Helical minibinder mutations against the DNA repair protein RecO

The surface of the DNA repair protein RecO that this binder covered was largely helical, a stretch of aromatic and other nonpolar side chains bordered by charged ones. The binder was a helical protein of 82 residues. None of the designs was made or assayed, so every structure and outcome here is a computed prediction.

Target sequence: MYHRLQALVLKTGVSAEADKTVLLFTREWGKVSAVVPGAKKIKAKLSAAAEPVLECDFSVYLKTPNARSRVTGVRILNGFSSLRSDWRRFCMAQHCSEICDALTMYNSENAMKYDLLGRTWELLEKAENPKRIVLAFTMRFLKLSGYSFLDYIKRGNLQTTRSVYDVLLKISTMSGEALDADEGMDDSILSEVESCLEGYLNLYLTRPLHSKKFMSKIAVMEKQLAAAN

Starting binder sequence: MSDDDEDDKEEEREEKEFNVEMLKQFMKMFAKNFVFSPESRKILKKFLKSLIKILFEDEDGDELKKIAEELLKELDEFLKER

Co-folded model of the target and the binder:
Amino acid sequence: MYHRLQALVLKTGVSAEADKTVLLFTREWGKVSAVVPGAKKIKAKLSAAAEPVLECDFSVYLKTPNARSRVTGVRILNGFSSLRSDWRRFCMAQHCSEICDALTMYNSENAMKYDLLGRTWELLEKAENPKRIVLAFTMRFLKLSGYSFLDYIKRGNLQTTRSVYDVLLKISTMSGEALDADEGMDDSILSEVESCLEGYLNLYLTRPLHSKKFMSKIAVMEKQLAAAN
Amino acid sequence: MSDDDEDDKEEEREEKEFNVEMLKQFMKMFAKNFVFSPESRKILKKFLKSLIKILFEDEDGDELKKIAEELLKELDEFLKER
């Protein structure tokens, strides 16, 4: 059975000695794992689809309804090339992919989650304040997953200052463009918001996200290089 | 007890795969912006070696050499295509 799926590529891996895998968040079928045949001898076209942070049309084959999907073709719809030229933004996009993976069941269609992730990657390409975009994604993805942070606070489970709560409200209600352009947002308040939102997110994670560990190691390296100068 | 060990090994594998993917994207980004000078190639290779040491600090020396050699070989091949 052949199918076409519009998908965001969340991550790649190697499952069998011979095959590469892709974790896809598809618009039609939700989260799906697929095999890319012959990936170790990567052919240019299928190899291009075996990278995270792409939006593609995938052609897949299933021998039976319960079989693992096999990639037979790919057409890139959006390569997010500006993200690939900025490794910090690429890591932020991967961070959002990790949240999507952690909070999404396999084979659970959710067009709102799909559109949120795809839109977030688009905004990250051009945002002047990409941290605001990541925080908005996190808040909204948690809400779409049934874990509204604002409701958690309203129930009295966490105390915040007025300043922190007002920023959380902006993050949850403003468009990405308006949030990016907001002139009243204080960096120290954003850091407090980030800390409490991460603490809340961690209640639903089984392990730390790899993007956070990666950025921590890079920050150490950057400090070491600055000190050597 | 062994269930915890299996989860730890899978997390380590996933972290390694994440870091390798990030390094590949860094190489592509650098190559697009600095490709056409022997000096920029040398700088990129030196920077990548530093990143590998930091990101894979917990790996043994033989594994570090394999990772570094594979990524530097991929960088050289990618730069030739440019």

At the outset, the binder's first helix laid Phe18, Met22, Phe26 and Met29 along a patch that included RecO's Trp87, Phe90 and Phe214. Its second helix covered RecO's Lys217 and Met221. Each mutant was built from, and compared with, the best design so far, the incumbent.

The first mutant, with aspartate in place of Glu11 and valine in place of Phe26, left predicted affinity about unchanged. The smaller side chains still rested against RecO's Arg207 and Trp87, respectively, while the salt bridge to that arginine passed from binder Glu14 to Asp8. The starting design stayed.

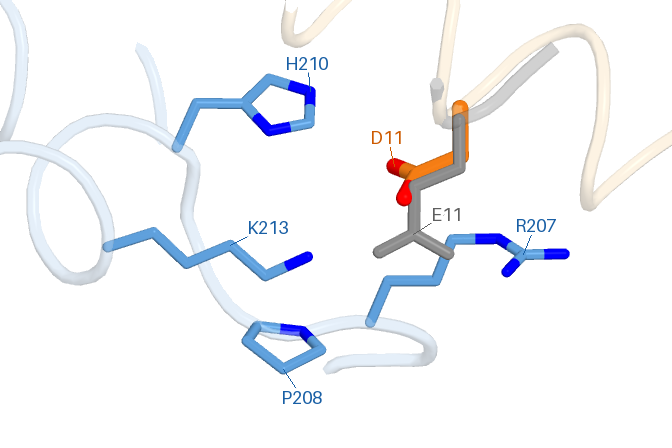
Aspartate in place of Glu11 near RecO's Arg207, with the old side chain gray, the new one orange and target residues blue. In every panel, a dashed line is a polar contact in that particular model; the text goes by what most predictions agree on, which may be fewer bonds.

Asparagine in place of Glu15, with methionine in place of Gln25, was predicted to be tolerated, without advantage. Position 15 traded salt bridges to RecO's Lys213 and Lys217 for a hydrogen bond to its His210, and position 25 exchanged hydrogen bonding for added packing. Those original polar links seemed replaceable, but neither mutation was kept.

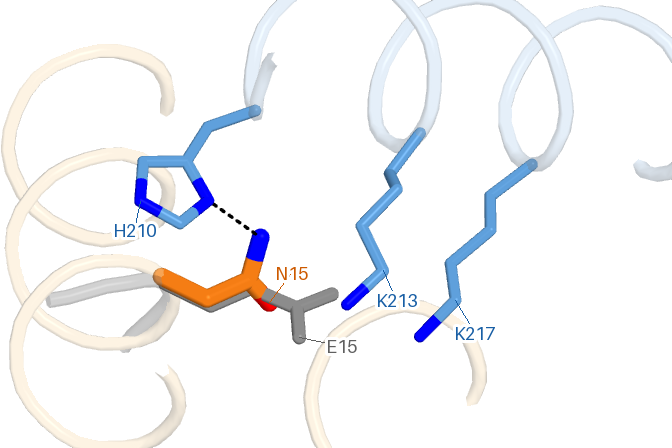
Asparagine in place of Glu15, beside RecO's His210, Lys213 and Lys217.

Glutamate in place of Lys28 and arginine in place of Ile54 were disfavored by the calculation and dropped. Position 28 lost its salt bridge to RecO's Glu51. The arginine reached the backbone of RecO's Lys217, but also brought positive charge near that lysine. Either charge change could have been responsible.

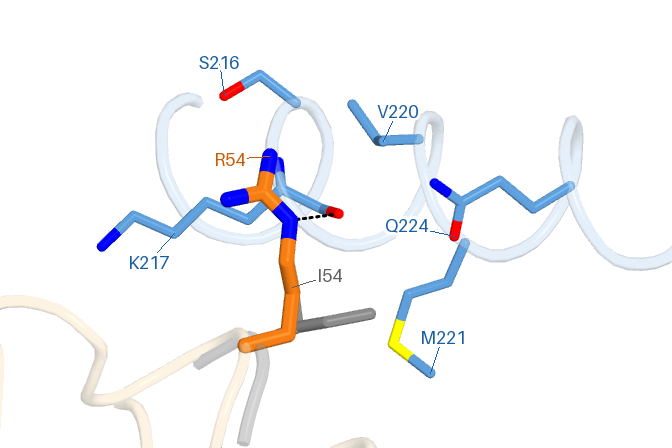
Arginine in place of Ile54, with RecO's Lys217, Val220 and Met221.

Tyrosine in place of Glu11, lysine in place of Glu17 and valine in place of Gln25 were together expected to enhance affinity. Where Glu11 had met only RecO's Arg207, the tyrosine also covered the target's Pro208 and His210 and hydrogen-bonded to the proline's backbone. The lysine bonded to RecO's Thr12, and the valine gave up hydrogen bonds to sit against the target's Trp87 and Phe90, rings well suited to a nonpolar neighbor. The credit could not be divided, and all three entered the incumbent.

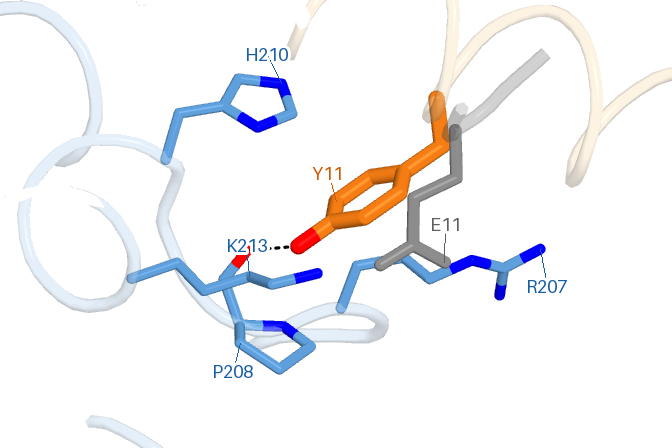
Tyrosine in place of Glu11, alongside RecO's Arg207, Pro208 and His210.

With tyrosine in place of Asn19 and methionine in place of Phe26, predicted affinity increased. The asparagine had only grazed RecO's Phe214, whereas the tyrosine lay against both that ring and the target's Lys217. The methionine preserved contact with RecO's Trp87. Broader packing at position 19 was a plausible cause, though not isolated, and both mutations were carried forward.

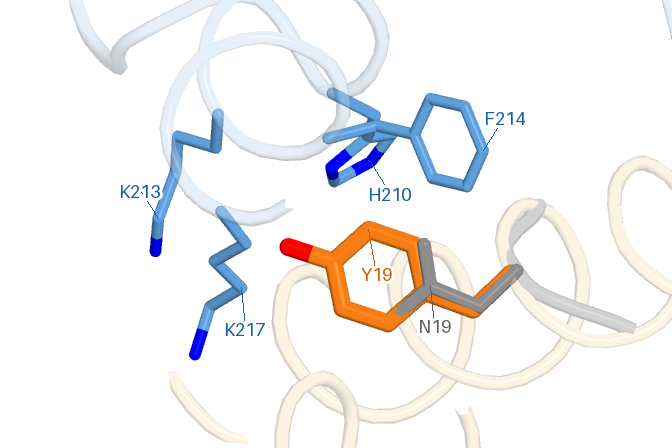
Tyrosine in place of Asn19, near RecO's Phe214 and Lys217.

Threonine in place of Asp7, paired with tyrosine in place of Leu55, was expected to reduce affinity. Position 7 remained at the fringe, while the tyrosine kept the leucine's partners, RecO's Phe214 and Lys217, and added a hydrogen bond to the target backbone. The contacts did not explain the decline, and the incumbent stood.

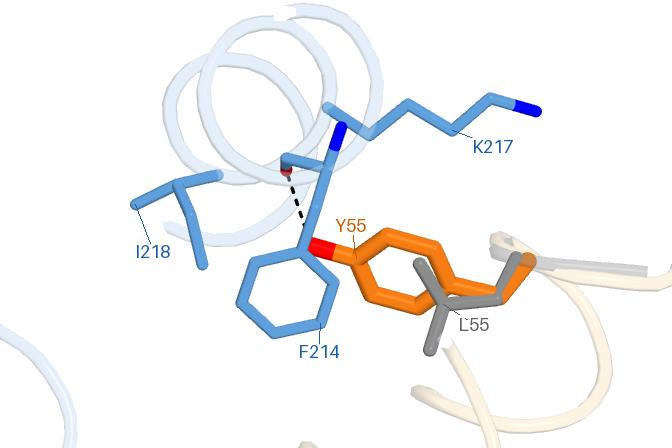
Tyrosine in place of Leu55, with RecO's Phe214, Lys217 and Ile218.

Glutamate in place of Asp8 and lysine in place of Glu21 were neutral in the calculation. Position 8 still paired with RecO's Arg207, and the lysine turned a like-charge encounter with RecO's Glu51 into a salt bridge. Exposed ion pairs compete with water, which may be why this earned little. Neither mutation was retained.

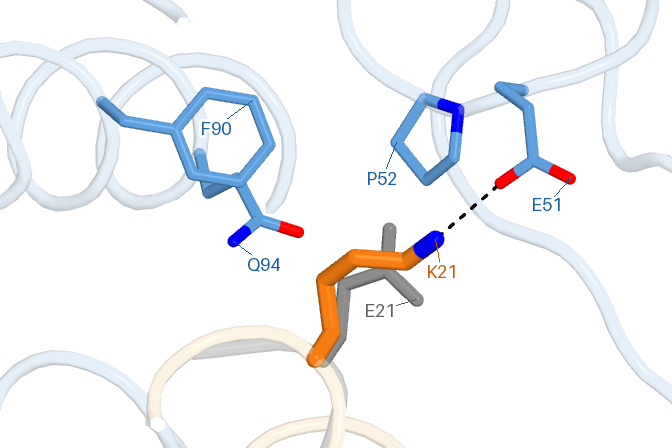
Lysine in place of Glu21, beside RecO's Glu51 and Phe90.

Predicted affinity hardly moved with arginine in place of Lys17, alanine in place of Glu21 and methionine in place of Leu51. The arginine bonded to the backbone of RecO's Thr12, the alanine removed the like charge, and the methionine reached RecO's Ile218. Binder Phe47 and Ile54 lost some packing, perhaps offsetting this, and the incumbent remained.

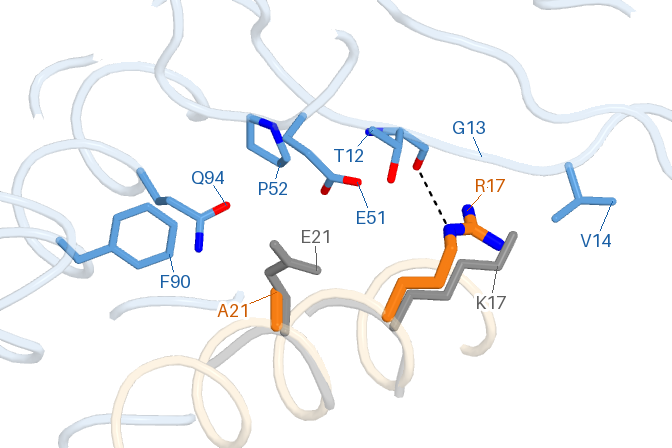
Arginine in place of Lys17 and alanine in place of Glu21, with RecO's Thr12, Gly13, Glu51 and Phe90.

Tyrosines in place of Val20 and Phe47 were predicted to be advantageous, and both joined the incumbent. Position 20 had no lasting target contact before or after. Position 47 kept RecO's Met221 and now extended to its Leu225, so wider coverage of that helix may have helped, although an indirect effect from position 20 remained possible.

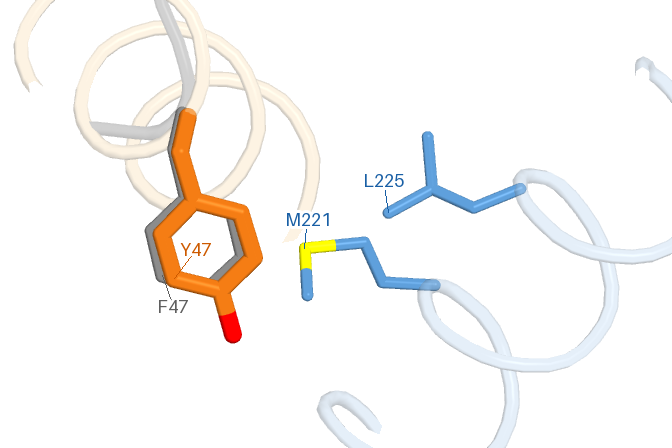
Tyrosine in place of Phe47, next to RecO's Met221 and Leu225.

Valines in place of Met22 and Ala31, with threonine in place of Ser40, were strongly disfavored and discarded. The methionine had reached among RecO's Trp87, Phe90 and Phe214 to its Cys91, which the shorter valine missed. The other mutations lay off the interface, but all three introduced beta-branched side chains, which tend to suit helices poorly. Both packing and folding may have suffered.

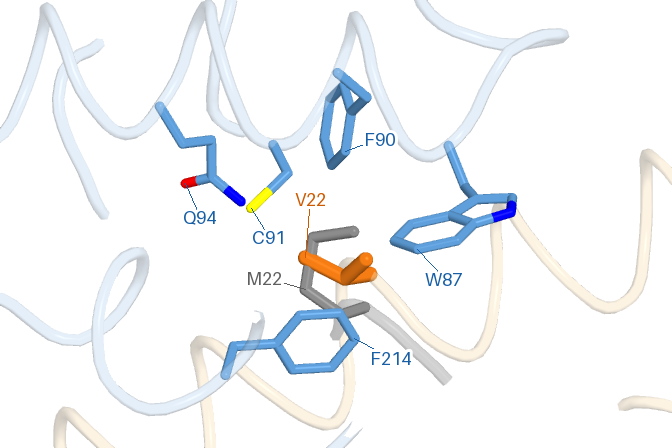
Valine in place of Met22, among RecO's Trp87, Phe90, Cys91 and Phe214.

Histidine in place of Glu21 and phenylalanine in place of Leu23 were predicted to be tolerated but were not adopted. The histidine picked up RecO's Pro52 and Phe90, position 23 stayed clear of the target, and binder Lys17 lost its hydrogen bond. Again, new contacts at position 21 came with no net gain.

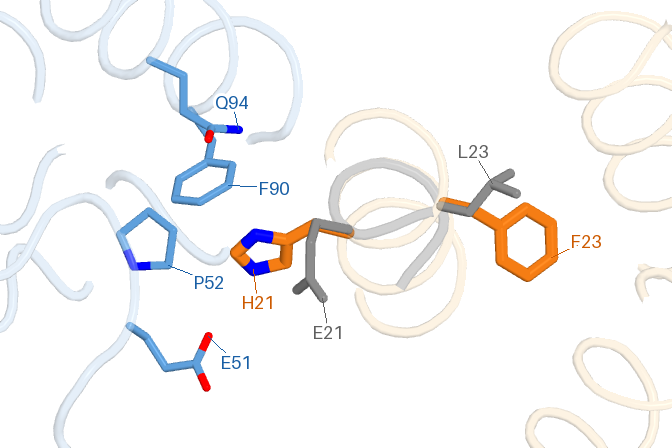
Histidine in place of Glu21 and phenylalanine in place of Leu23, with RecO's Pro52 and Phe90.

With valines in place of Tyr19 and Met22 and glutamine in place of Met29, predicted affinity decreased. Position 19 let go of RecO's Lys217 and position 22 again missed its Cys91, while the glutamine swapped packing against RecO's Trp87 for a hydrogen bond to its backbone. Thinner nonpolar coverage was a likely cause, and the incumbent held.

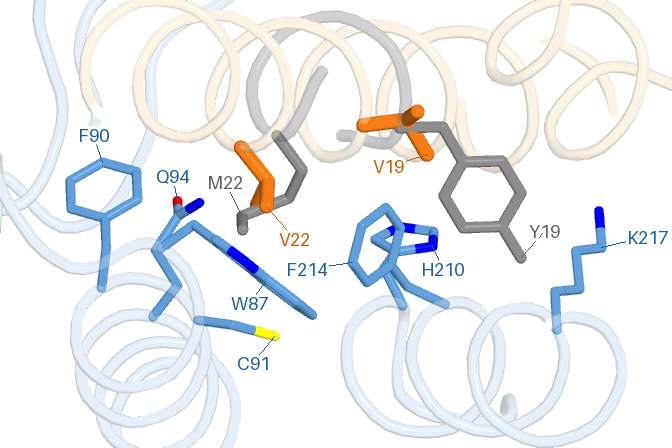
Valines in place of Met22 and Tyr19, near RecO's Trp87, Cys91, Phe214 and Lys217.

Glutamate in place of Asp8, valine in place of Tyr19 and glutamine in place of Ile54 were expected to reduce affinity sharply. Position 8 kept its salt bridge, but the valine scarcely reached RecO's Phe214, and the glutamine retained the target's Met221 while losing its Lys217 and Val220. This suggested that both binder helices had loosened their hold on the same target helix. The mutant was set aside.

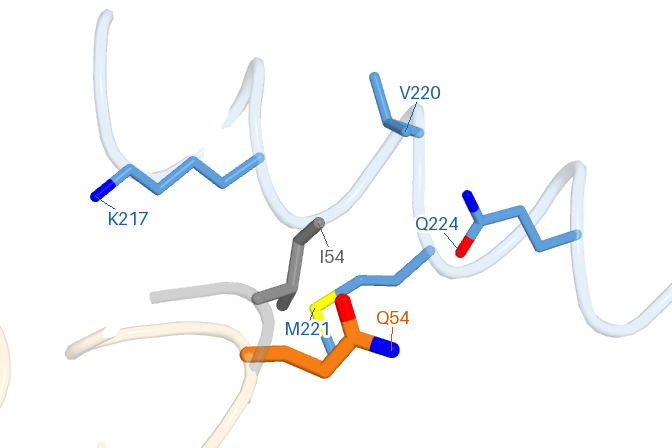
Glutamine in place of Ile54, beside RecO's Lys217, Val220 and Met221.

Leucine in place of Phe18 and phenylalanine in place of Met22 were predicted to be severely damaging and went no further. The leucine lost RecO's Ser211 and Phe214. The new ring at position 22 touched both but gave up RecO's Trp87. Apparently, moving the aromatic ring one helical turn could not reproduce the original fit.

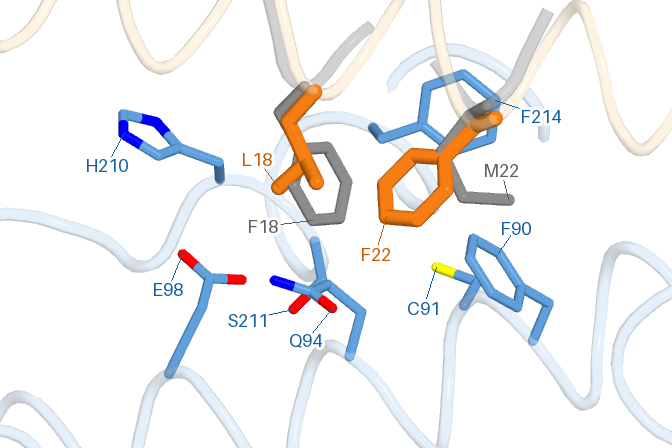
Phenylalanine in place of Met22 and leucine in place of Phe18, with RecO's Phe90, Gln94, Ser211 and Phe214.

Leucine in place of Phe56 and phenylalanine in place of Ala68 brought a large decrease in predicted affinity and were rejected. Neither position steadily touched RecO before or after, yet binder Lys17 and Ile54 lost hydrogen bonds to the target. Disturbed packing within the binder was a possible explanation.

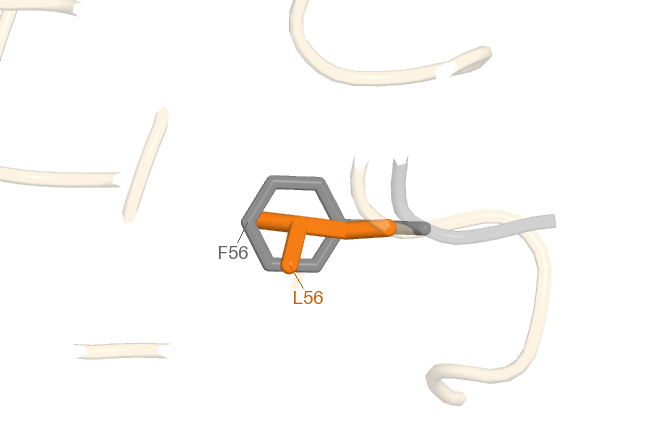
Leucine in place of Phe56, with no target residue near enough to be drawn.

The best design overall was therefore the ninth mutant, which the calculation favored by a wide margin over the start, with a confidently predicted interface. It carried tyrosines in place of Glu11, Asn19, Val20 and Phe47, lysine in place of Glu17, valine in place of Gln25 and methionine in place of Phe26.

Final binder sequence: MSDDDEDDKEYEREEKKFYYEMLKVMMKMFAKNFVFSPESRKILKKYLKSLIKILFEDEDGDELKKIAEELLKELDEFLKER

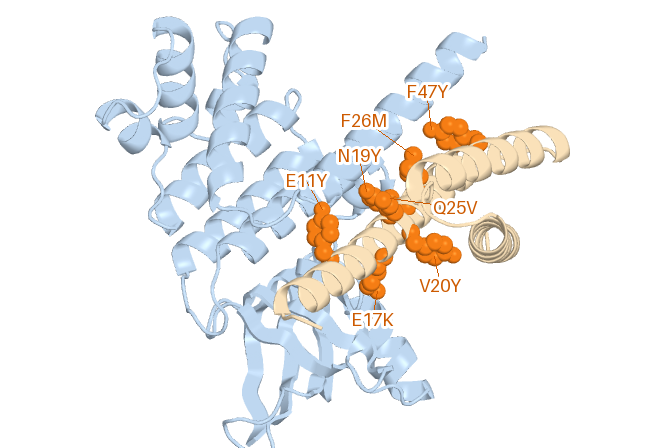
The final complex, with RecO pale blue, the binder pale orange and side chains that differ from the start as orange spheres.

Against this surface, the predictions favored a nonpolar center, with binder Phe18 and a long, flexible Met22 against RecO's Phe214 and its neighbors, and binder Val25, Met26 and Met29 around RecO's Trp87. They favored aliphatic residues at binder positions 54 and 55, and designs whose tyrosines at 11, 19 and 47 widened the footprint. At the rim, binder acids faced RecO's basic residues and binder Lys17 bonded to RecO's Thr12, while position 21 accepted varied chemistry. With the caution that mutations always came in groups, the predictions argued against shrinking binder positions 18, 19 or 22, making 54 polar, putting a bulky ring at 55, or assuming that positions away from the interface were free to change.